Target, the bacterial small ribosomal subunit protein bS20: MATHSSASKAHKQSLVRRARNRHYRSMTRKAIKRFNAALEAADKEAVTTTYKNAERILRRVAGKGVLKPQAANRTISRLSRKLNQALASK

Starting design, a 77-residue minibinder: SESDDERLDKEEIEELLQNLEEIMREYGLGSEEMEREIREVRRRLREGGNTEELYRMVDRLWDRMEREIDEEEDDDD

Computed backbone of the complex, before any changes:
């Protein structure tokens, strides 16, 4: 008895939510990858810039419910420690 | 440089738009206004628009699609 011009409402809701979440998870992975690449290059300016971008993305993604806030906070804290160590190095 | 973040953001915005359009087409969702807004986002992507504003526009488009689905009355069918 479901209308066939569309799948069930629950199916469409799940599909749309999964597509948004997948995209935001990809953004998070890419932002962290860029930060790690800047760390490997020992470029203090790039490390600072990529950290700020990663933090911004992590907070946005957590605000969207894609990551648990606690997981986002742990990740941000880990990146912050690496940033501080990189800035203190010579 | 500053533009590296914007280039990566542009690729992610484009992928998000493609996914939205596929769902709109597959399930007959969305409106002429949404299609115009998608074209506007793509235009701004080509012209180097502010990616934070573009992300917000795309997030609004996805929110509108979710609302359109939420307002369907076919759960009982």
């Amino acid at each position: 008895m479901a209308t066939h011009s569309s799948a069930s409402k629950a199916h469409k809701q799940s599909l749309v939510r999964r597509a948004r979440n997948r995209h935001y998870r990809s953004m998070t992975r890419k932002a962290i990858k860029r930060f790690n690449a800047a760390l490997e290059a020992a470029d203090k300016e790039a490390v600072t810039t990529t950290y700020k971008n990663a933090e911004r993305i992590l907070r946005r993604v957590a605000g969207k419910g894609v990551l648990k806030p606690q997981a986002a906070n742990r990740t941000i804290s880990r990146l912050s420690r690496k940033l501080n160590q990189a800035l203190a190095s010579k | 440089s500053e533009s590296d973040d914007e280039r990566l953001d542009k690729e992610e915005i484009e992928e998000l738009l493609q996914n939205l359009e596929e769902i709109m087409r597959e399930y007959g969702l969305g409106s002429e206004e949404m299609e115009r807004e998608i074209r506007e986002v793509r235009r701004r992507l080509r012209e180097g628009g502010n990616t934070e504003e573009l992300y917000r526009m795309v997030d609004r488009l996805w929110d509108r699609m979710e609302r359109e689905i939420d307002e369907e009355e076919d759960d009982d069918d």

The site is a mostly helical, strongly basic surface of the target. It runs from the N-terminal region (K9, K12) through R20, K30 and R34 and takes in R56, R60 and K64, with L15, V16, H23, Y24 and M27 offering places to pack among the charges. The acidic starting binder meets this surface with helix 1, helix 3 and the loop that follows. All structures and mutational effects described here come from computational prediction, and none has been measured. Each mutant is built on, and compared with, the best design up to that point, called the baseline.

The double mutant E52R/E68R, in helix 3, is predicted to strengthen binding. Binder E52 forms salt bridges with target R56 and R60, whereas R52 keeps only the packing against target R56 and sits close to its like charge. Position 68 makes no stable contact as either residue. These local changes do not explain the gain, which may instead reflect a shift in pose: binder D9 now pairs with target R34, E12 hydrogen-bonds to target S26, and Y55 packs against target H23. Both mutations enter the baseline.

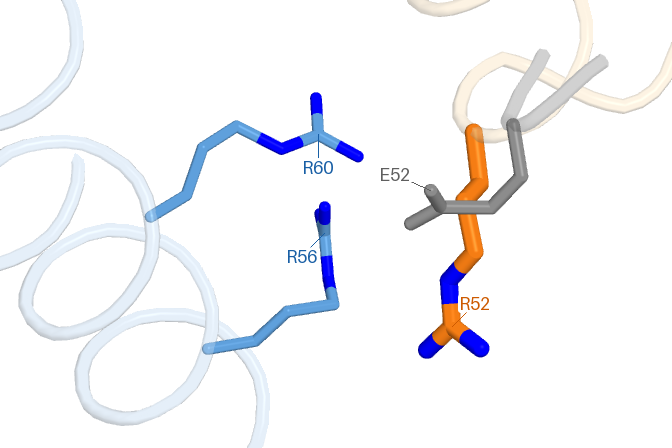
E52R beside target R56 and R60, with the old side chain in gray, the new one in orange and target residues in blue, as in all close-ups. Each close-up shows one of several predicted models, with close polar atoms joined by dashes; some don't hold up in repeat predictions, and the text doesn't count them.

L8Q with M65E is computed to be strongly unfavorable. In the baseline, L8 of helix 1 only grazes target R34, and M65 of helix 3 packs against target V16. The mutant cannot be placed on the target with confidence, so its contacts are unknown. A carboxylate would be a poor partner for valine, but the two mutations are not separated, and neither is kept.

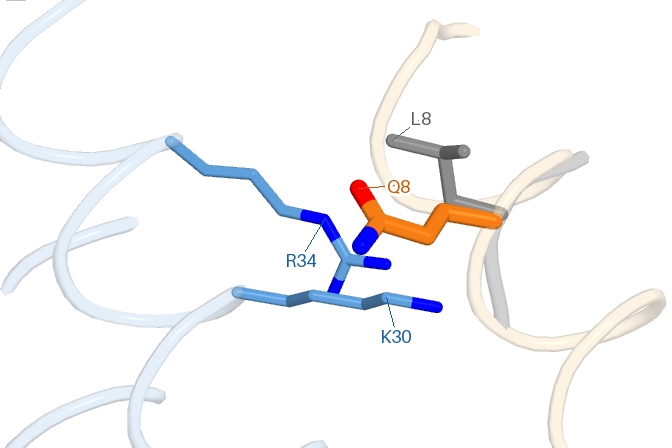
L8Q near target K30 and R34, with the mutant laid onto the earlier design's pose.

E72K, in the loop after helix 3, underperforms in silico. Binder E72 makes a salt bridge with target K12 and a backbone hydrogen bond with target K9, while the lysine finds no lasting partner. The pose shifts, and binder D9 loses its salt bridge with target R34. A positive charge probably suits this lysine-rich end of the site poorly, and E72 stays.

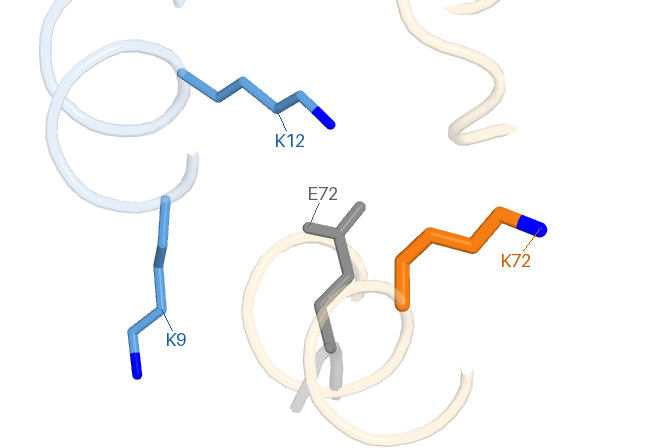
E72K with target K9 and K12.

The helix 1 mutant L16F/N19D is predicted to be beneficial. Binder F16 packs against target H23 as the leucine did, and its broad aromatic face may fit the imidazole better. N19 only brushes target R22, and D19 has no stable contact in this model, although it adds negative charge near a basic surface. Binder Y27 also gains a backbone hydrogen bond with target H4. The benefit cannot be assigned to either mutation alone, and both are carried forward.

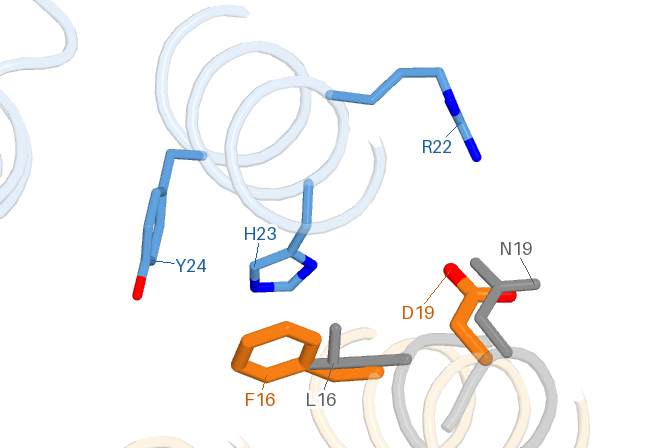
L16F and N19D with target R22, H23 and Y24.

Combining I69A and D75N is predicted to weaken binding. Binder I69, in helix 3, packs against target K12 and Q13, but alanine reaches only Q13. Loop position 75 has no persistent contact before or after. Reduced packing is a plausible cause, though the removal of a negative charge could also contribute. The baseline is unchanged.

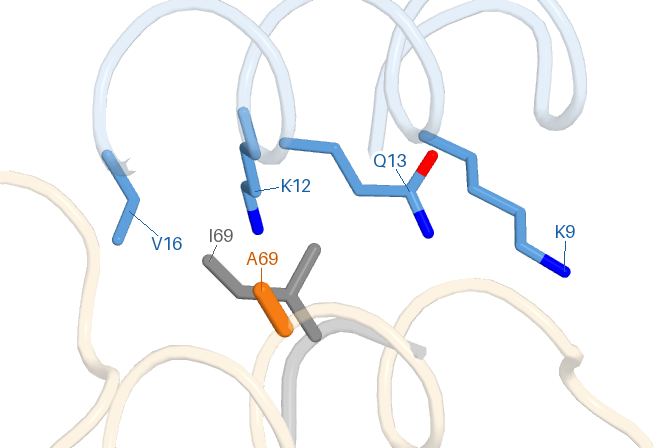
I69A with target K9, K12, Q13 and V16.

L8E is computed to be favorable. Where the binder's leucine merely packs against target R34, glutamate forms salt bridges with both K33 and R34 of the target. Nearby binder D5 also engages R34, through packing, a salt bridge and a backbone hydrogen bond. Charge pairing thus appears to serve this basic patch better than nonpolar contact. L8E joins the baseline.

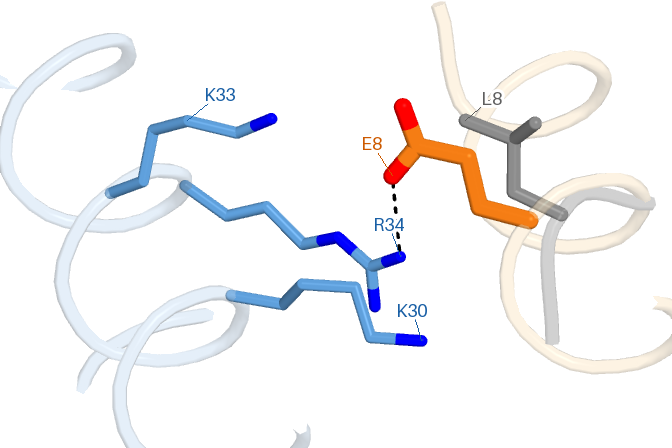
L8E with target K30, K33 and R34, with the old binder laid onto the new pose.

D59L is predicted to be deleterious. From helix 3, binder D59 forms salt bridges with target R20, R60 and K64, a backbone hydrogen bond with R20, and a hydrogen bond and packing contact with Y24. Leucine retains only the packing against Y24. New contacts from binder M65 and I69 to target V16 apparently do not make up for the lost polar network, and the aspartate is retained.

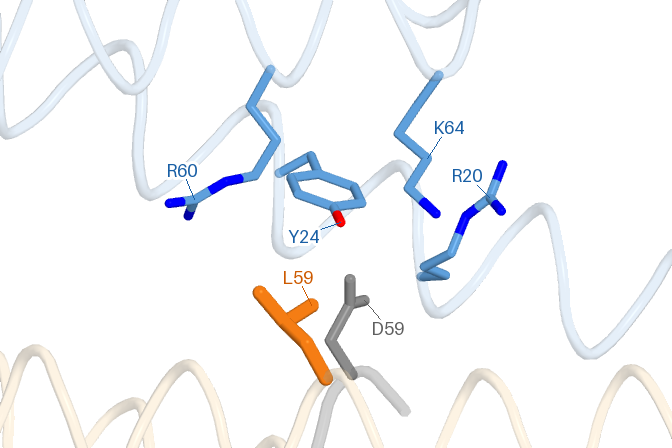
D59L with target R20, Y24, R60 and K64.

F16E together with D59L underperforms in silico by a wide margin. Binder F16, which in this baseline packs against target R20 and H23, gives way to a glutamate that packs against and hydrogen-bonds to H23 alone. L59 rests on target R20, H23 and Y24 without the aspartate's salt bridges. The pose shifts, and binder D5 and E8 lose their salt bridges with target R34. Because the drop exceeds that of D59L alone, F16E appears to add a cost of its own, even on a basic target. The mutant is discarded.

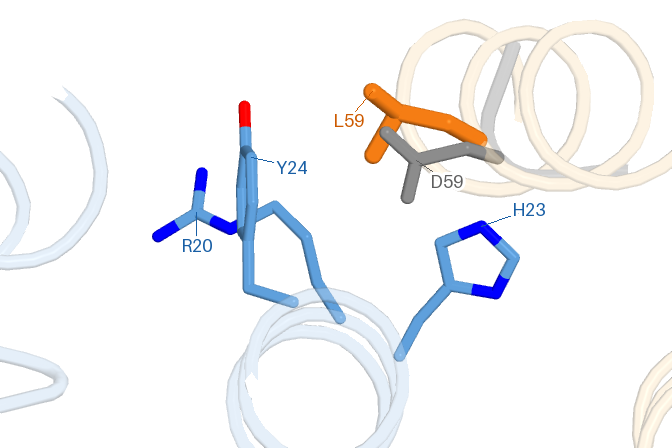
D59L with target R20, H23 and Y24, with the old binder laid onto the new pose.

D9Q/E12Q, which replaces acids in helix 1 with amides, is computed to be unfavorable. Binder D9 pairs with target K30 and R34, and E12 pairs with K30 while hydrogen-bonding to target H23 and S26. Both glutamines make only glancing contact, and binder D5 loses part of its hold on target R34. Polarity without charge seems insufficient for this pair of positions, so both acids stay.

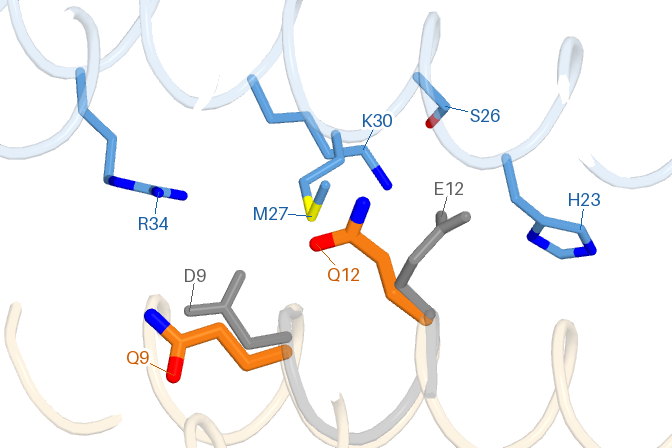
E12Q and D9Q with target H23, S26, M27, K30 and R34.

Introducing F16S and E66D is predicted to weaken binding substantially. Binder S16 hydrogen-bonds to target H23 but gives up the ring's packing against R20 and H23. In helix 3, D66 keeps the salt bridge with target R20 and packs against it, but no longer reaches target V16. Binder E12 and D19 also lose hydrogen bonds to target H23. The result fits a preference for nonpolar bulk at position 16, although E66D may share the cost. Neither mutation is adopted.

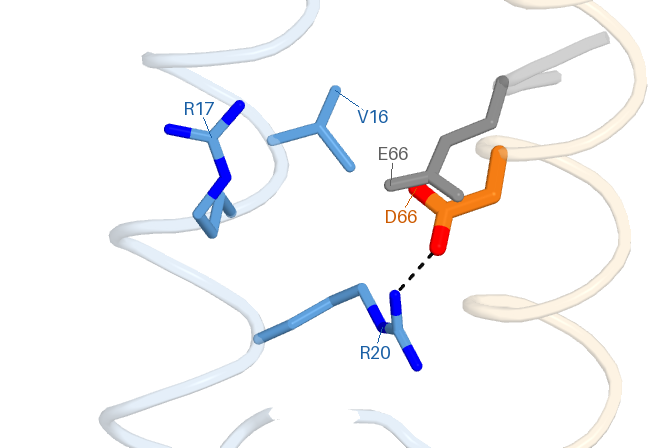
E66D with target V16, R17 and R20.

D5Y with I23L, both in helix 1, is predicted to be neutral. Binder Y5 preserves the packing and backbone hydrogen bond with target R34 but cannot form the salt bridge. L23 keeps the isoleucine's contact with target V16 and loses that with L15, while binder M65 and I69 pick up contacts with V16. The charge at position 5 may be dispensable because binder E8 and D9 also lie by that arginine. The baseline stands.

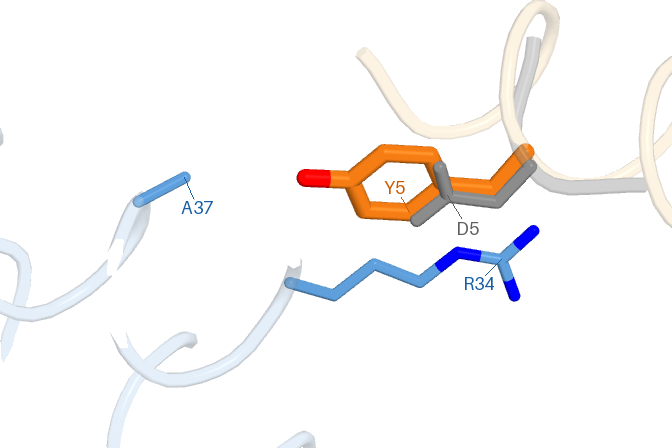
D5Y with target R34 and A37.

D70E leaves predicted binding essentially unchanged. At the end of helix 3, either acid makes a backbone hydrogen bond with target K9 and a hydrogen bond with target Q13, so the extra methylene seems to be accommodated. Binder D9 loses its salt bridge with target K30 at no evident cost. D70 remains.

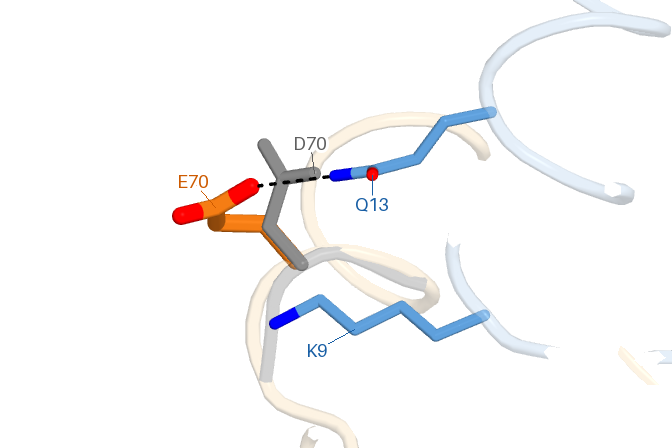
D70E with target K9 and Q13.

For D76E, the computed effect is neutral. This position in the binder's terminal loop has no stable target contact with either side chain, and the charge is conserved. The mutation is not carried forward.

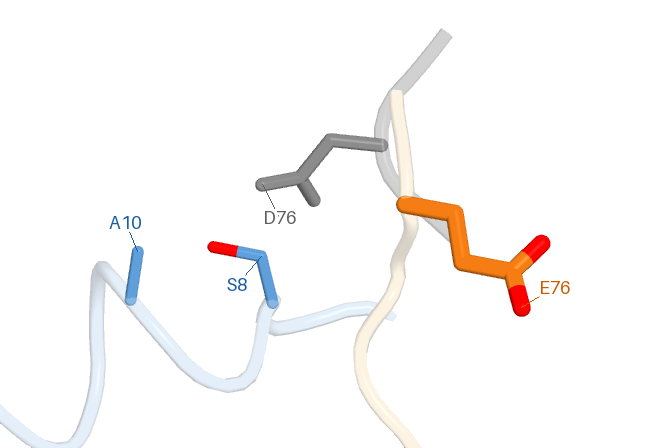
D76E with target S8 and A10.

The E8F mutant underperforms in silico. Binder F8 packs against target M27 in place of the glutamate's salt bridges with K33 and R34, and binder D5 loses its contacts with R34 as well. Together with the comparison between leucine and glutamate, this suggests that an acid at position 8 helps secure the start of helix 1 in a way that nonpolar side chains do not. E8 is kept.

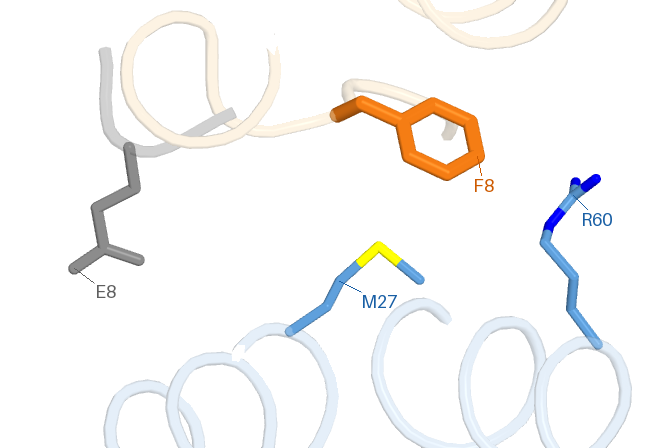
E8F with target M27 and R60, with the old binder laid onto the new pose.

The pair Y27R and D59T is predicted to be strongly deleterious. Binder Y27, in helix 1, packs against target S5, A7, K12 and L15, of which arginine keeps only L15, while bringing positive charge to a basic region. T59 makes just marginal contact with target Y24 and R60, and binder D63 loses its salt bridge with target R20. Both a packing patch and a charge network are disrupted, and their shares of the loss are unresolved. The baseline is retained.

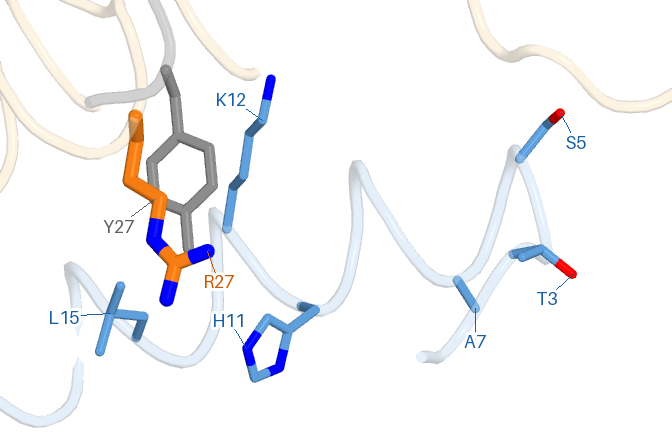
Y27R with target T3, S5, A7, H11, K12 and L15.

W62E/I69W, in helix 3, is computed to be highly unfavorable. In the baseline, W62 lies against target V16, A19 and R20, and I69 against target K12 and Q13. No reliable pose emerges for the mutant. Glutamate would remove a large nonpolar surface at position 62, and tryptophan might crowd position 69, but either explanation is an inference from the baseline structure. Both mutations are set aside.

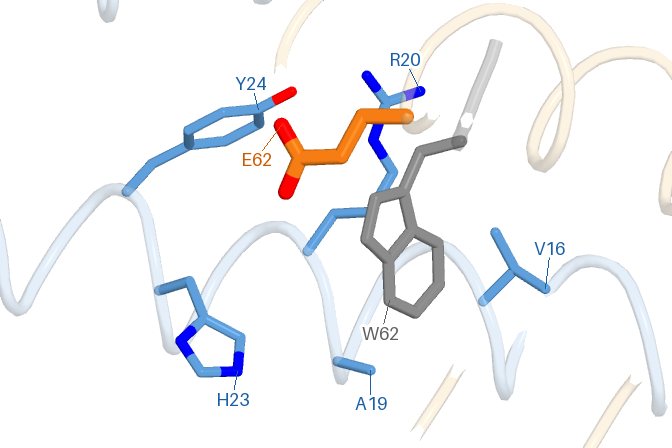
W62E with target V16, A19, R20, H23 and Y24, with the mutant laid onto the earlier design's pose.

E15Q combined with D63W is predicted to weaken binding. In helix 1, Q15 packs against target H23, which the glutamate only skims. In helix 3, D63 forms salt bridges with target R20 and K64, whereas the tryptophan makes no steady contact. Binder D19 also loses its salt bridge with target R22. The lost charge pairs are the likeliest cause, though neither mutation is isolated. The baseline does not change.

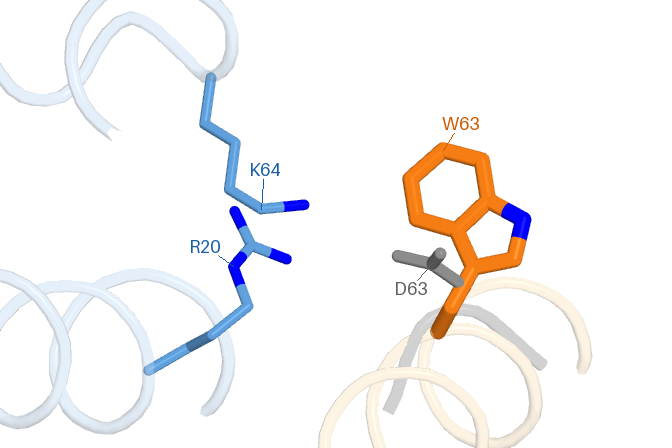
D63W with target R20 and K64.

E15D with D70E is predicted to be neutral. Binder position 15 stays at the fringe of target H23, and E70 again reproduces the aspartate's hydrogen bonds with target K9 and Q13. Binder E8 gains a backbone hydrogen bond with target K30, without apparent benefit. Side-chain length seems to matter little for these acids, and neither mutation is kept.

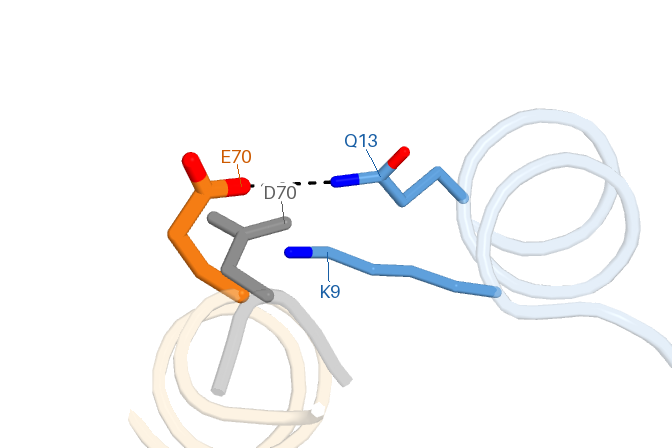
D70E with target K9 and Q13.

The best design overall carries L8E, L16F, N19D, E52R and E68R. It far outperforms the starting design in silico, and its interface is predicted with confidence.

Final design: SESDDEREDKEEIEEFLQDLEEIMREYGLGSEEMEREIREVRRRLREGGNTRELYRMVDRLWDRMERRIDEEEDDDD

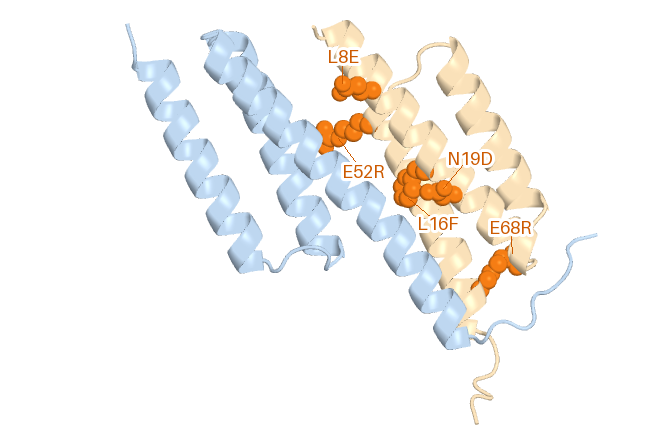
The whole final complex, with the target in pale blue, the binder in pale orange and side chains that differ from the start as orange spheres.

For this target, the predictions favor a binder that sets acids against the basic clusters and nonpolar side chains on the patches between them. In helix 1, binder E8, D9 and E12 engage target K30, K33 and R34, and D19 pairs with target R22. In helix 3, D59, D63 and E66 surround target R20, with D59 also reaching R60 and K64. In the loop, E72 pairs with target K12. Single mutants directly support the acids at positions 8, 59 and 72, while the evidence for the others comes from double mutants and modelled contacts.

Packing is supplied by binder F16 against target R20 and H23, Y27 against the target's N-terminal region and L15, W62 against target V16, A19 and R20, and I69 against target K12 and Q13. The predictions favor aromatic rings at positions 16, 27 and 62 and a medium-sized aliphatic side chain at 69, although each was changed only alongside another mutation. The conservative substitutions tried at positions 15, 23, 70 and 76 are tolerated, as is tyrosine at 5.

The changes to avoid, by these predictions, are neutralizing or reversing the acids that anchor the basic clusters and replacing the packing residues with small or charged ones. Net charge alone is an incomplete guide: added glutamates at positions 16, 62 and 65 all occur in mutants computed to be strongly unfavorable, whereas R52 and R68 arrive together in a favorable one. An acid is best supported where it can pair directly with a target lysine or arginine without displacing a central packing contact.